# Mutating a minibinder against FlgD

The target is the basal-body rod modification protein FlgD from Desulfuromonas: MSISVISESLSSYSSSSTSGTSSLGQEDFLELLIAQLQNQDPLEPQSNTEFIAQLATFSNVEQASLTNDKLDQVITAAVNDQQFASLNLLDQQVVAQTSSFSLSAGEPVEVGFGLTTPATDVTLSILDSDNAVVNTFSFSDVAAGQTFFSWDGTDADGNALASGSYQMVVNAGNGGNLLAEEEALPLVRAIVTEVDLSGSSAVLLTAAGQLDLADLYNVGGQ

The starting design is a minibinder of 65 residues: SPYRDSELRIVVRPEGDVIRMQGYLIMPDGSVLIFMEQIVPPSRFIEEARKFVPEVYEVSERLRQ

Computed backbone of the complex, before any changes:
């Protein structure tokens, strides 16, 4: 019984462990097992209980380690495939659905909104990091679709604002009826200057700050 | 390891007529170690990035141990 069980365990380990460090660890484990069997007193099988427990513990750790290595390989491959597709966005203009963006002092930012239906009035307000409104832009009789303008980074009095994080709030109405939030989306338009591949999804670096691939609304040419 | 608490970055950017790829660590004090770098032509950079990225992860793991 114990010889048959041990032989099946050895065969299972040999067939299930075929890669590098796991194979080396398996060979050391097999040598220890063989040495224990060669020195075993057949009349005292009690000494094998601790050895079998050690074998089971080692097998569980090696199996868990091998499974983790395979999972890491699958996750890495999947992440790499998604991220490598984003490299085609280098030097391209992208449009992201986001209210958050960065300003570099003296550098304009292209901001705007996407409407699913025409609006008689649209207001785009720029907020600083303290949620204070620093500028507001109004538009009349706007057709459905995307509208962009270049914001020069000045407040309502024309004073240059500091570099930092800013937000925009879009409010739209049609004949006095407020459009729903999903009917008037804040948009940022920027050129991708760099791609960061270190995370679970690609991060697109632009002059308007970091944009997540998941927030892309559409991709422009060139 | 002095790099145990570092944050890994793997970045790809155009630089003139070539593409620069970098693996670097940001230490908690904000200092940066660029430990891998490759410059490749635009015609091949996605293929080269597929080889570069796994190597960056491997070296970063060794540095951070």
């Amino acid at each position: 019984m114990s010889i048959s069980v041990i032989s099946e365990s050895l065969s299972s380990y040999s067939s299930s462990s075929t890669s590098g460090t796991s194979s080396l660890g398996q060979e050391d484990f097999l040598e220890l097992l063989i040495a224990q069997l060669q020195n075993q007193d057949p009349l005292e099988p009690q000494s094998n209980t601790e050895f079998i427990a050690q074998l089971a513990t080692f097998s569980n750790v090696e199996q868990a380690s091998l499974t983790n290595d395979k999972l890491d390989q699958v996750i890495t491959a999947a992440v790499n495939d998604q991220q490598f597709a984003s490299l085609n966005l280098l030097d391209q203009q992208v449009v992201a659905q986001t209210s958050s963006f960065s300003l570099s002092a003296g550098e304009p930012v292209e901001v705007g909104f996407g409407l699913t239906t025409p609006a008689t009035d649209v207001t785009l307000s720029i907020l600083d990091s303290d949620n204070a409104v620093v500028n507001t832009f109004s538009f009349s009789d706007v057709a459905a679709g995307q509208t962009f303008f270049s914001w020069d980074g000045t407040d309502a009095d024309g004073n240059a604002l500091a570099s930092g994080s800013y937000q925009m709030v879009v409010n739209a109405g049609n004949g006095g009826n407020l459009l729903a939030e999903e009917e008037a989306l804040p948009l940022v338009r920027a050129i991708v200057t760099e791609v960061d591949l270190s995370g679970s999804s690609a991060v697109l670096l632009t002059a308007a700050g970091q944009l997540d691939l998941a927030d892309l609304y559409n991709v422009g040419g060139q | 390891s002095p790099y145990r608490d570092s944050e890994l970055r793997i970045v790809v950017r155009p630089e003139g007529d070539v593409i620069r790829m970098q693996g670097y660590l940001i230490m908690p004090d904000g200092s940066v170690l660029i430990f891998m770098e490759q410059i490749v032509p635009p015609s091949r950079f996605i293929e080269e990035a597929r080889k570069f990225v796994p190597e960056v992860y491997e070296v970063s793991e060794r540095l951070r141990q």

The site has two parts. Target residues E194 to S198 offer backbone hydrogen bonds and acidic side chains to the binder's first strand. Beside them, a largely helical, hydrophobic patch of target F84, L87 and L90, flanked by D81 and D91, meets the binder's helix and the end of that strand.

Every structure and binding outcome here comes from computational prediction rather than measurement. Each step mutates the template, meaning the best design so far, and is judged against it.

## Step 1

Problem: Is the variant with V to I at position 11 a poorer binder than the template?

Solution: Yes, it is predicted to be poorer. Binder V11, in the first strand, rests against target E194 and D196. With isoleucine, no reliable binding arrangement emerges, so the contacts cannot explain why one extra carbon hurts. The template stays.

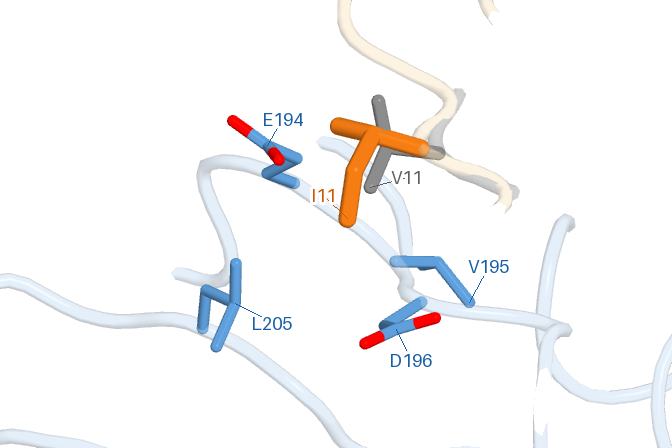
V to I at position 11, with the old side chain gray, the new one orange, and target E194, V195, D196 and L205 blue. The close-ups each come from a single predicted structure, whose polar contacts are dashed; some don't hold up in repeat predictions, and the text doesn't count them.

## Step 2

Problem: Do V to F at position 12 and R to L at position 13 cost us anything in binding?

Solution: Yes, predicted binding falls. In the template's first strand, V12 touches target L87 and pairs with the backbone of V195, while R13 lies against target E194. The variant cannot be placed with confidence. The ring may crowd the interface, or leucine may suit an acidic neighbour poorly, but the two effects cannot be separated.

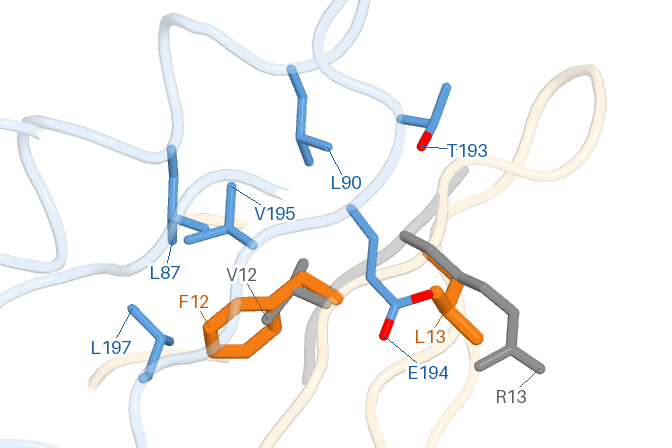
V to F at position 12 and R to L at position 13, with target L87, L90, E194 and V195.

## Step 3

Problem: What is the binding consequence of Y to K at position 57?

Solution: Reduced binding is predicted. Y57, on the binder's helix, donates a hydrogen bond to the backbone of target S198. The variant's placement is uncertain, so we cannot tell what lysine does instead.

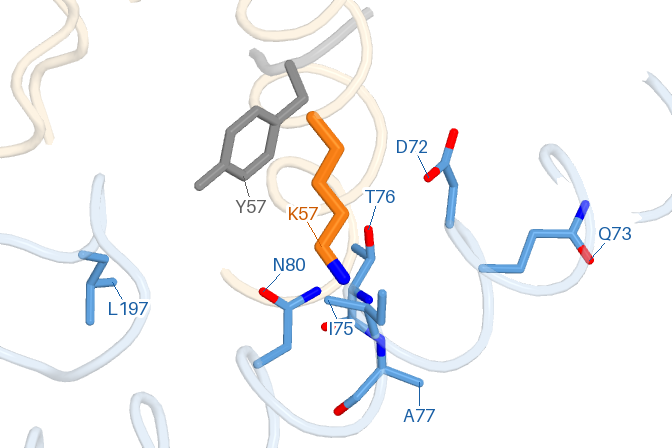
Y to K at position 57, with target residues including T76, N80 and L197.

## Step 4

Problem: Does F to A at position 45 leave binding intact?

Solution: Yes, and it greatly improves predicted binding. F45, on the binder's helix, presses against target L87 and L90, whereas alanine only grazes L87. The binder shifts: its V12 and V53 now reach target L197, and its I10 gains a backbone hydrogen bond to target S198.

The bulky ring may have been obstructing a better overall fit, so a residue can make contacts and still be a liability. This variant becomes the template.

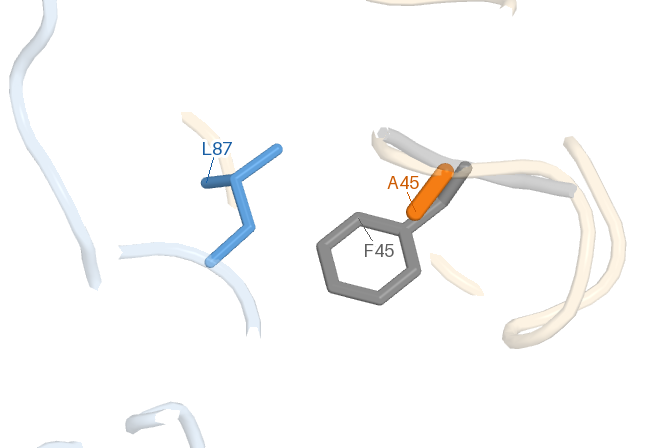
F to A at position 45, with target L87.

## Step 5

Problem: The claim is that I to L at position 10 makes a better binder. Agree or disagree?

Solution: Disagree; it is predicted to bind worse. Leucine preserves this strand position's backbone hydrogen bonds and its contact with target L197, but stops packing against S198. The binder moves, and its V53 loses target L197. Isoleucine, which branches nearer the backbone, seems the better shape here, and it stays.

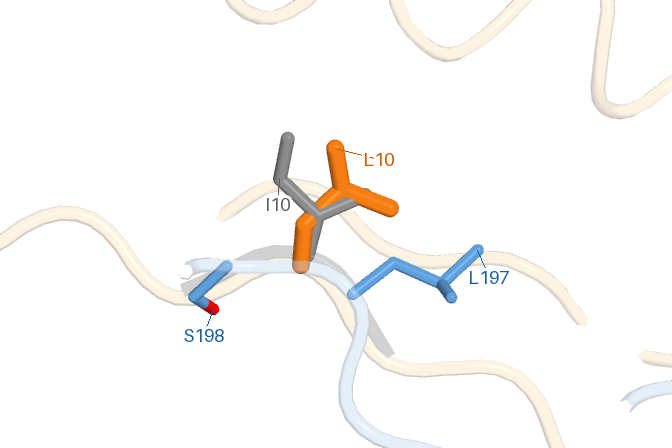
I to L at position 10, with target L197 and S198.

## Step 6

Problem: How would you characterise the impact of R to N at position 13 on the bound state?

Solution: The modelled bound state is strongly destabilised. Binder R13 lies along target E194, and the variant finds no dependable placement. Asparagine is short and neutral, so it probably lacks the reach and charge that suit a neighbouring glutamate.

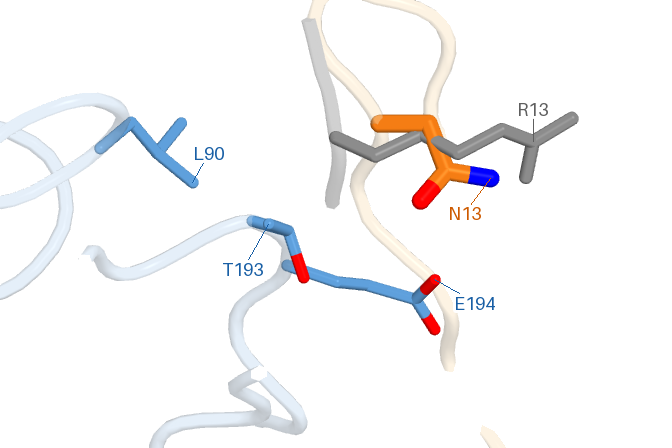
R to N at position 13, with target L90, T193 and E194.

## Step 7

Problem: Is the variant with Q to E at position 38 a poorer binder than the template?

Solution: No, it is predicted to be equivalent. Position 38 lies in the binder's third strand, where neither residue makes lasting contact with the target. That may be why the added charge matters little. The template keeps Q38.

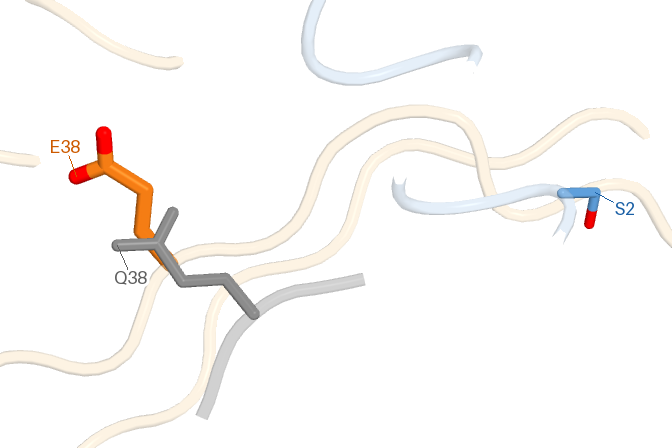
Q to E at position 38, with target S2.

## Step 8

Problem: Does V to I at position 53 cost us anything in binding?

Solution: Yes, the predicted loss is large. Like valine, isoleucine at this helix position touches target F84 and L197. However, the binder shifts, and its I10 and V12 both stop packing against target L197. A new contact between binder R62 and target L30 does not compensate. The extra carbon plausibly disrupts a tightly fitted hydrophobic cluster.

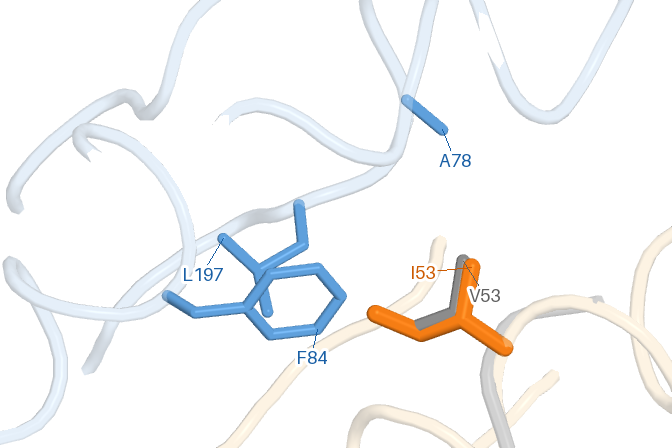
V to I at position 53, with target A78, F84 and L197.

## Step 9

Problem: Summarise the binding consequence of R to V at position 62.

Solution: Predicted binding is essentially unaltered. The binder's placement changes, but neither side chain, near the end of its helix, engages the target consistently. The template keeps R62.

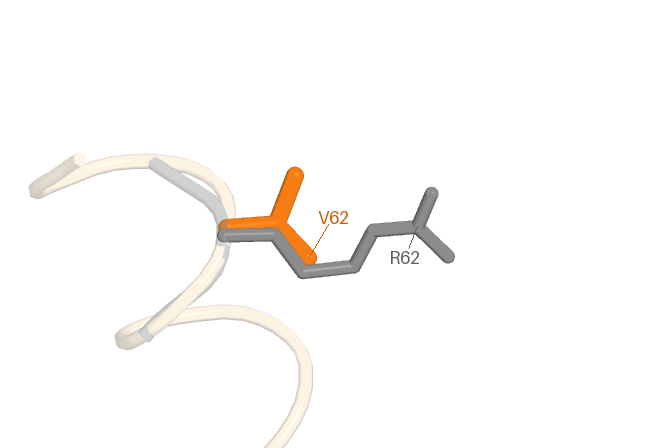
R to V at position 62, with no target residue near enough to be drawn.

## Step 10

Problem: Do Y to Q at position 57 and V to E at position 59 leave binding intact?

Solution: No, together they severely impair predicted binding. On the template's helix, Y57 bonds to the backbone of target S198, while V59 has no persistent target contact. The variant yields no trustworthy complex. Glutamine might miss that bond, or glutamate might unsettle the binder's own fold; neither mutation can be singled out.

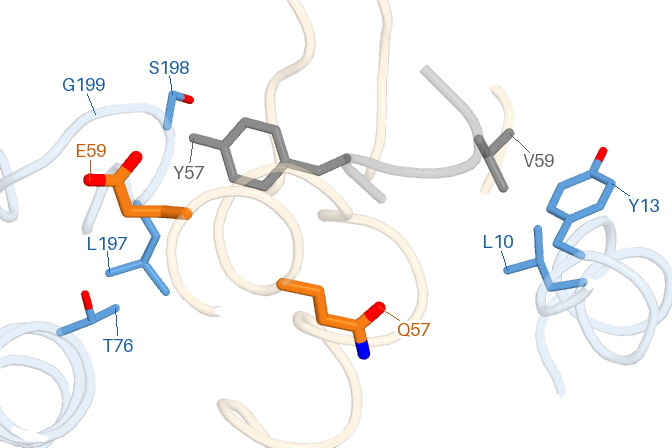
Y to Q at position 57 and V to E at position 59, with target residues including L197, S198 and G199.

## Step 11

Problem: The claim is that E to N at position 37 makes a better binder. Agree or disagree?

Solution: Disagree; it is predicted to bind far worse. E37, in the binder's third strand, has no regular partner on the target, and the variant cannot be positioned reliably. The contacts do not explain this loss, although a role in supporting the binder's fold is possible.

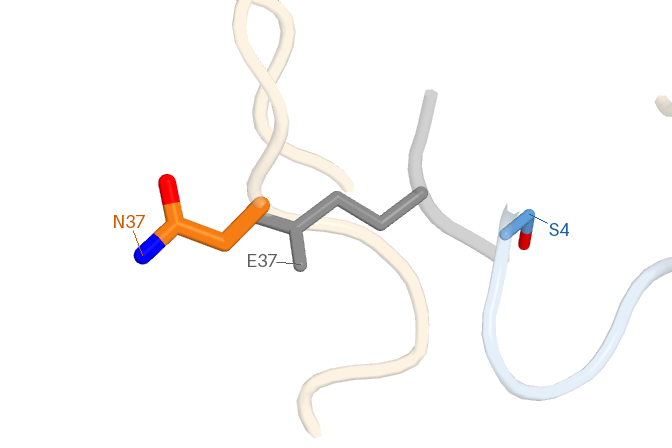
E to N at position 37, with target S4.

## Step 12

Problem: How does V to I at position 11 affect the bound state of the current template?

Solution: The modelled bound state is stabilised. Isoleucine rests against target E194 and D196 just as valine does, while binder I10 loses its backbone hydrogen bond to target S198. These contacts do not account for the gain, though the larger side chain may cover the neighbouring carbon atoms more fully.

The same mutation hurts in step 1, where the template differs only in having F45. Its effect therefore depends on position 45, perhaps through how the binder sits. I11 joins A45 in the template.

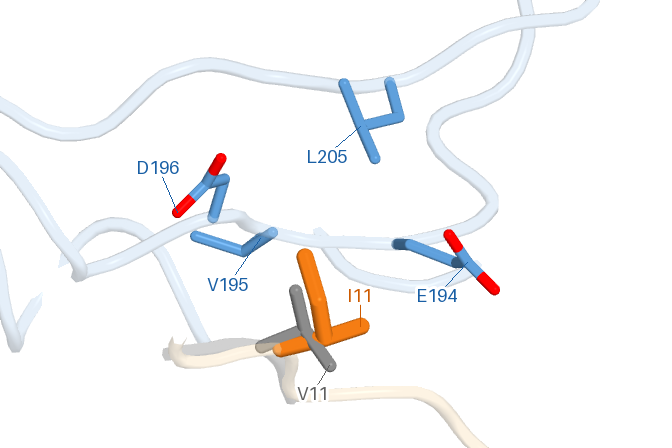
V to I at position 11, with target E194, V195, D196 and L205.

## Step 13

Problem: Is the variant with P to R at position 14 a poorer binder than the template?

Solution: No, it is computed to be about equivalent. P14, in the binder's first strand, touches target L90 and D91; arginine retains only D91. The binder shifts, and its R13 forms a salt bridge with target E194. Lost hydrophobic contact and new charge pairing may roughly cancel. The template is unchanged.

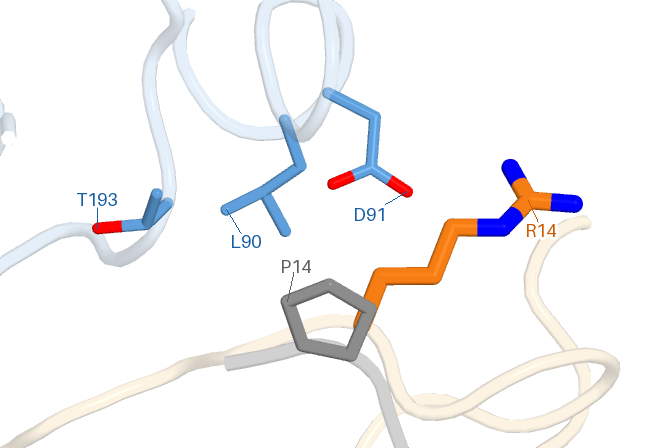
P to R at position 14, with target L90, D91 and T193.

## Step 14

Problem: Does A to W at position 49 cost us anything in binding?

Solution: Yes, predicted binding drops sharply. A49, on the binder's helix, sits against target F84, and with tryptophan no convincing complex forms. Where a methyl group already reaches the target, there is probably no room for a double ring.

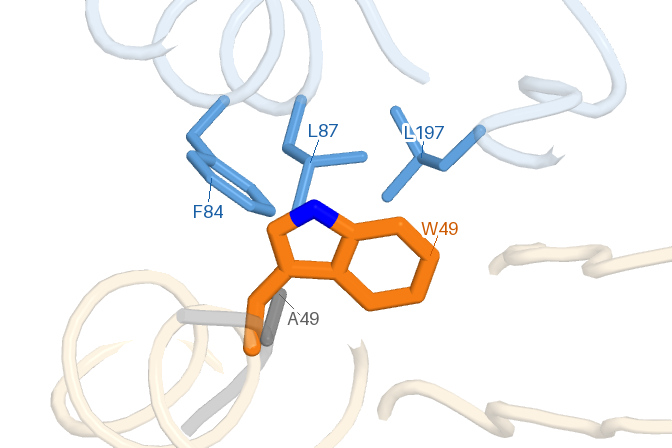
A to W at position 49, with target F84, L87 and L197.

## Step 15

Problem: Summarise the binding consequence of R to N at position 50.

Solution: Greatly reduced binding is predicted. R50, on the binder's helix, leans on target F84 and forms a salt bridge with D81. Asparagine keeps the F84 contact but loses the bridge, while binder I10 regains its backbone hydrogen bond to target S198. The loss of arginine's charge, length or both is the likely cause.

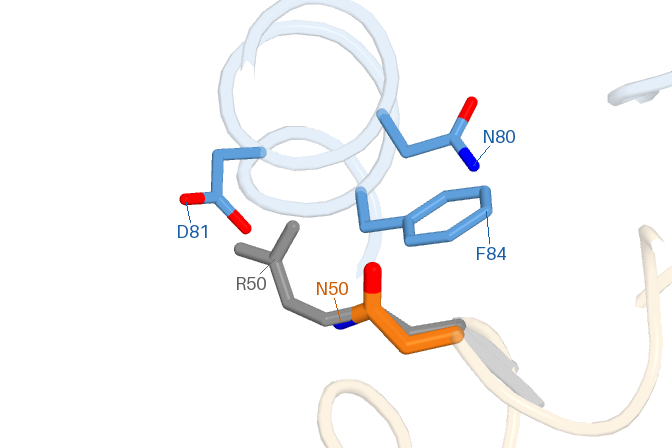
R to N at position 50, with target N80, D81 and F84.

## Step 16

Problem: Does R to K at position 13 leave binding intact?

Solution: Yes, predicted binding is essentially untouched. Despite a shift in the binder, lysine lies against target E194 as arginine does. Set beside the asparagine result on an earlier template, this suggests that a long, positive side chain suits the position. The template keeps R13.

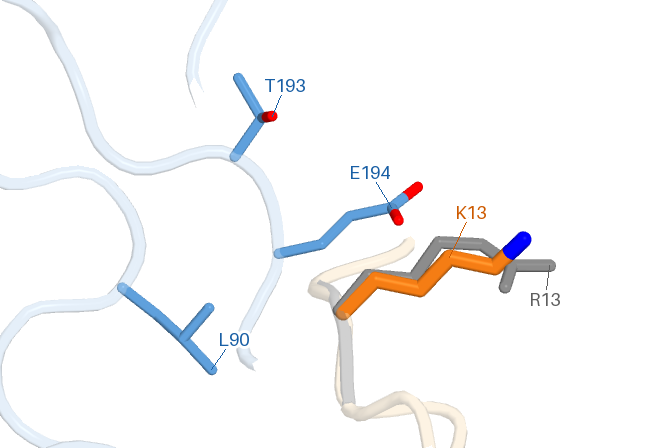
R to K at position 13, with target L90, T193 and E194.

## Step 17

Problem: The claim is that P to R at position 14 with Y to K at position 57 makes a better binder. Agree or disagree?

Solution: Agree, it is predicted to bind better. Binder R14 keeps proline's contact with target D91 but gives up L90, and K57 takes over tyrosine's hydrogen bond to the backbone of target S198. The binder shifts, and its R13 gains a salt bridge with target E194.

R14 alone brings that bridge without a net gain in step 13, so K57 appears to supply the improvement when R14 is present. Its charged, flexible tip may suit the target backbone in this arrangement. Yet K57 hurts the starting design in step 3, so its value depends on context. Both mutations are carried forward.

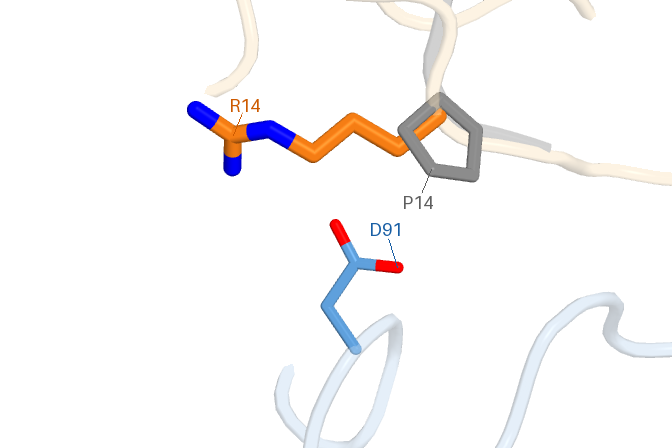
P to R at position 14, with target D91.

## What FlgD wants from a binder

The best design carries I11, R14, A45 and K57 and is predicted to bind far better than the start, with a confidently modelled interface: SPYRDSELRIIVRREGDVIRMQGYLIMPDGSVLIFMEQIVPPSRAIEEARKFVPEVKEVSERLRQ

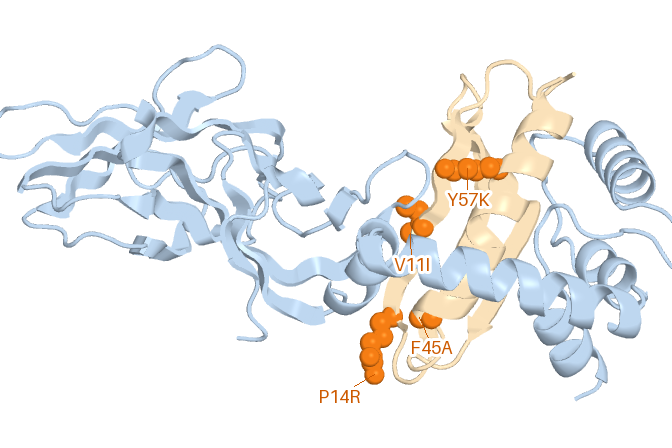
The whole final complex, with the target pale blue, the binder pale orange and the side chains that differ from the start as orange spheres.

The predictions favour a binder strand whose positions 10 and 12 pair with the backbone of target L197 and V195. Side chains branched near the backbone suit it: I10, V12 and, alongside A45, I11. Long, positive residues face the target's acids, with binder R9 at D196, R13 or K13 at E194, and R14 tolerated at D91.

On the binder's helix, they favour alanine at 45 and 49 and valine at 53, with I46 also covering target F84 and L87. Arginine is preferred to asparagine at 50, although the final model shows only its contact with target F84, without the salt bridge. Position 57 donates a hydrogen bond to target S198, with lysine preferred in the final combination.

The predictions argue against added bulk at binder positions 45, 49 and 53, leucine at 10, and asparagine at 13, 37 or 50. They also favour retesting a mutation once the template changes, because its effect can reverse.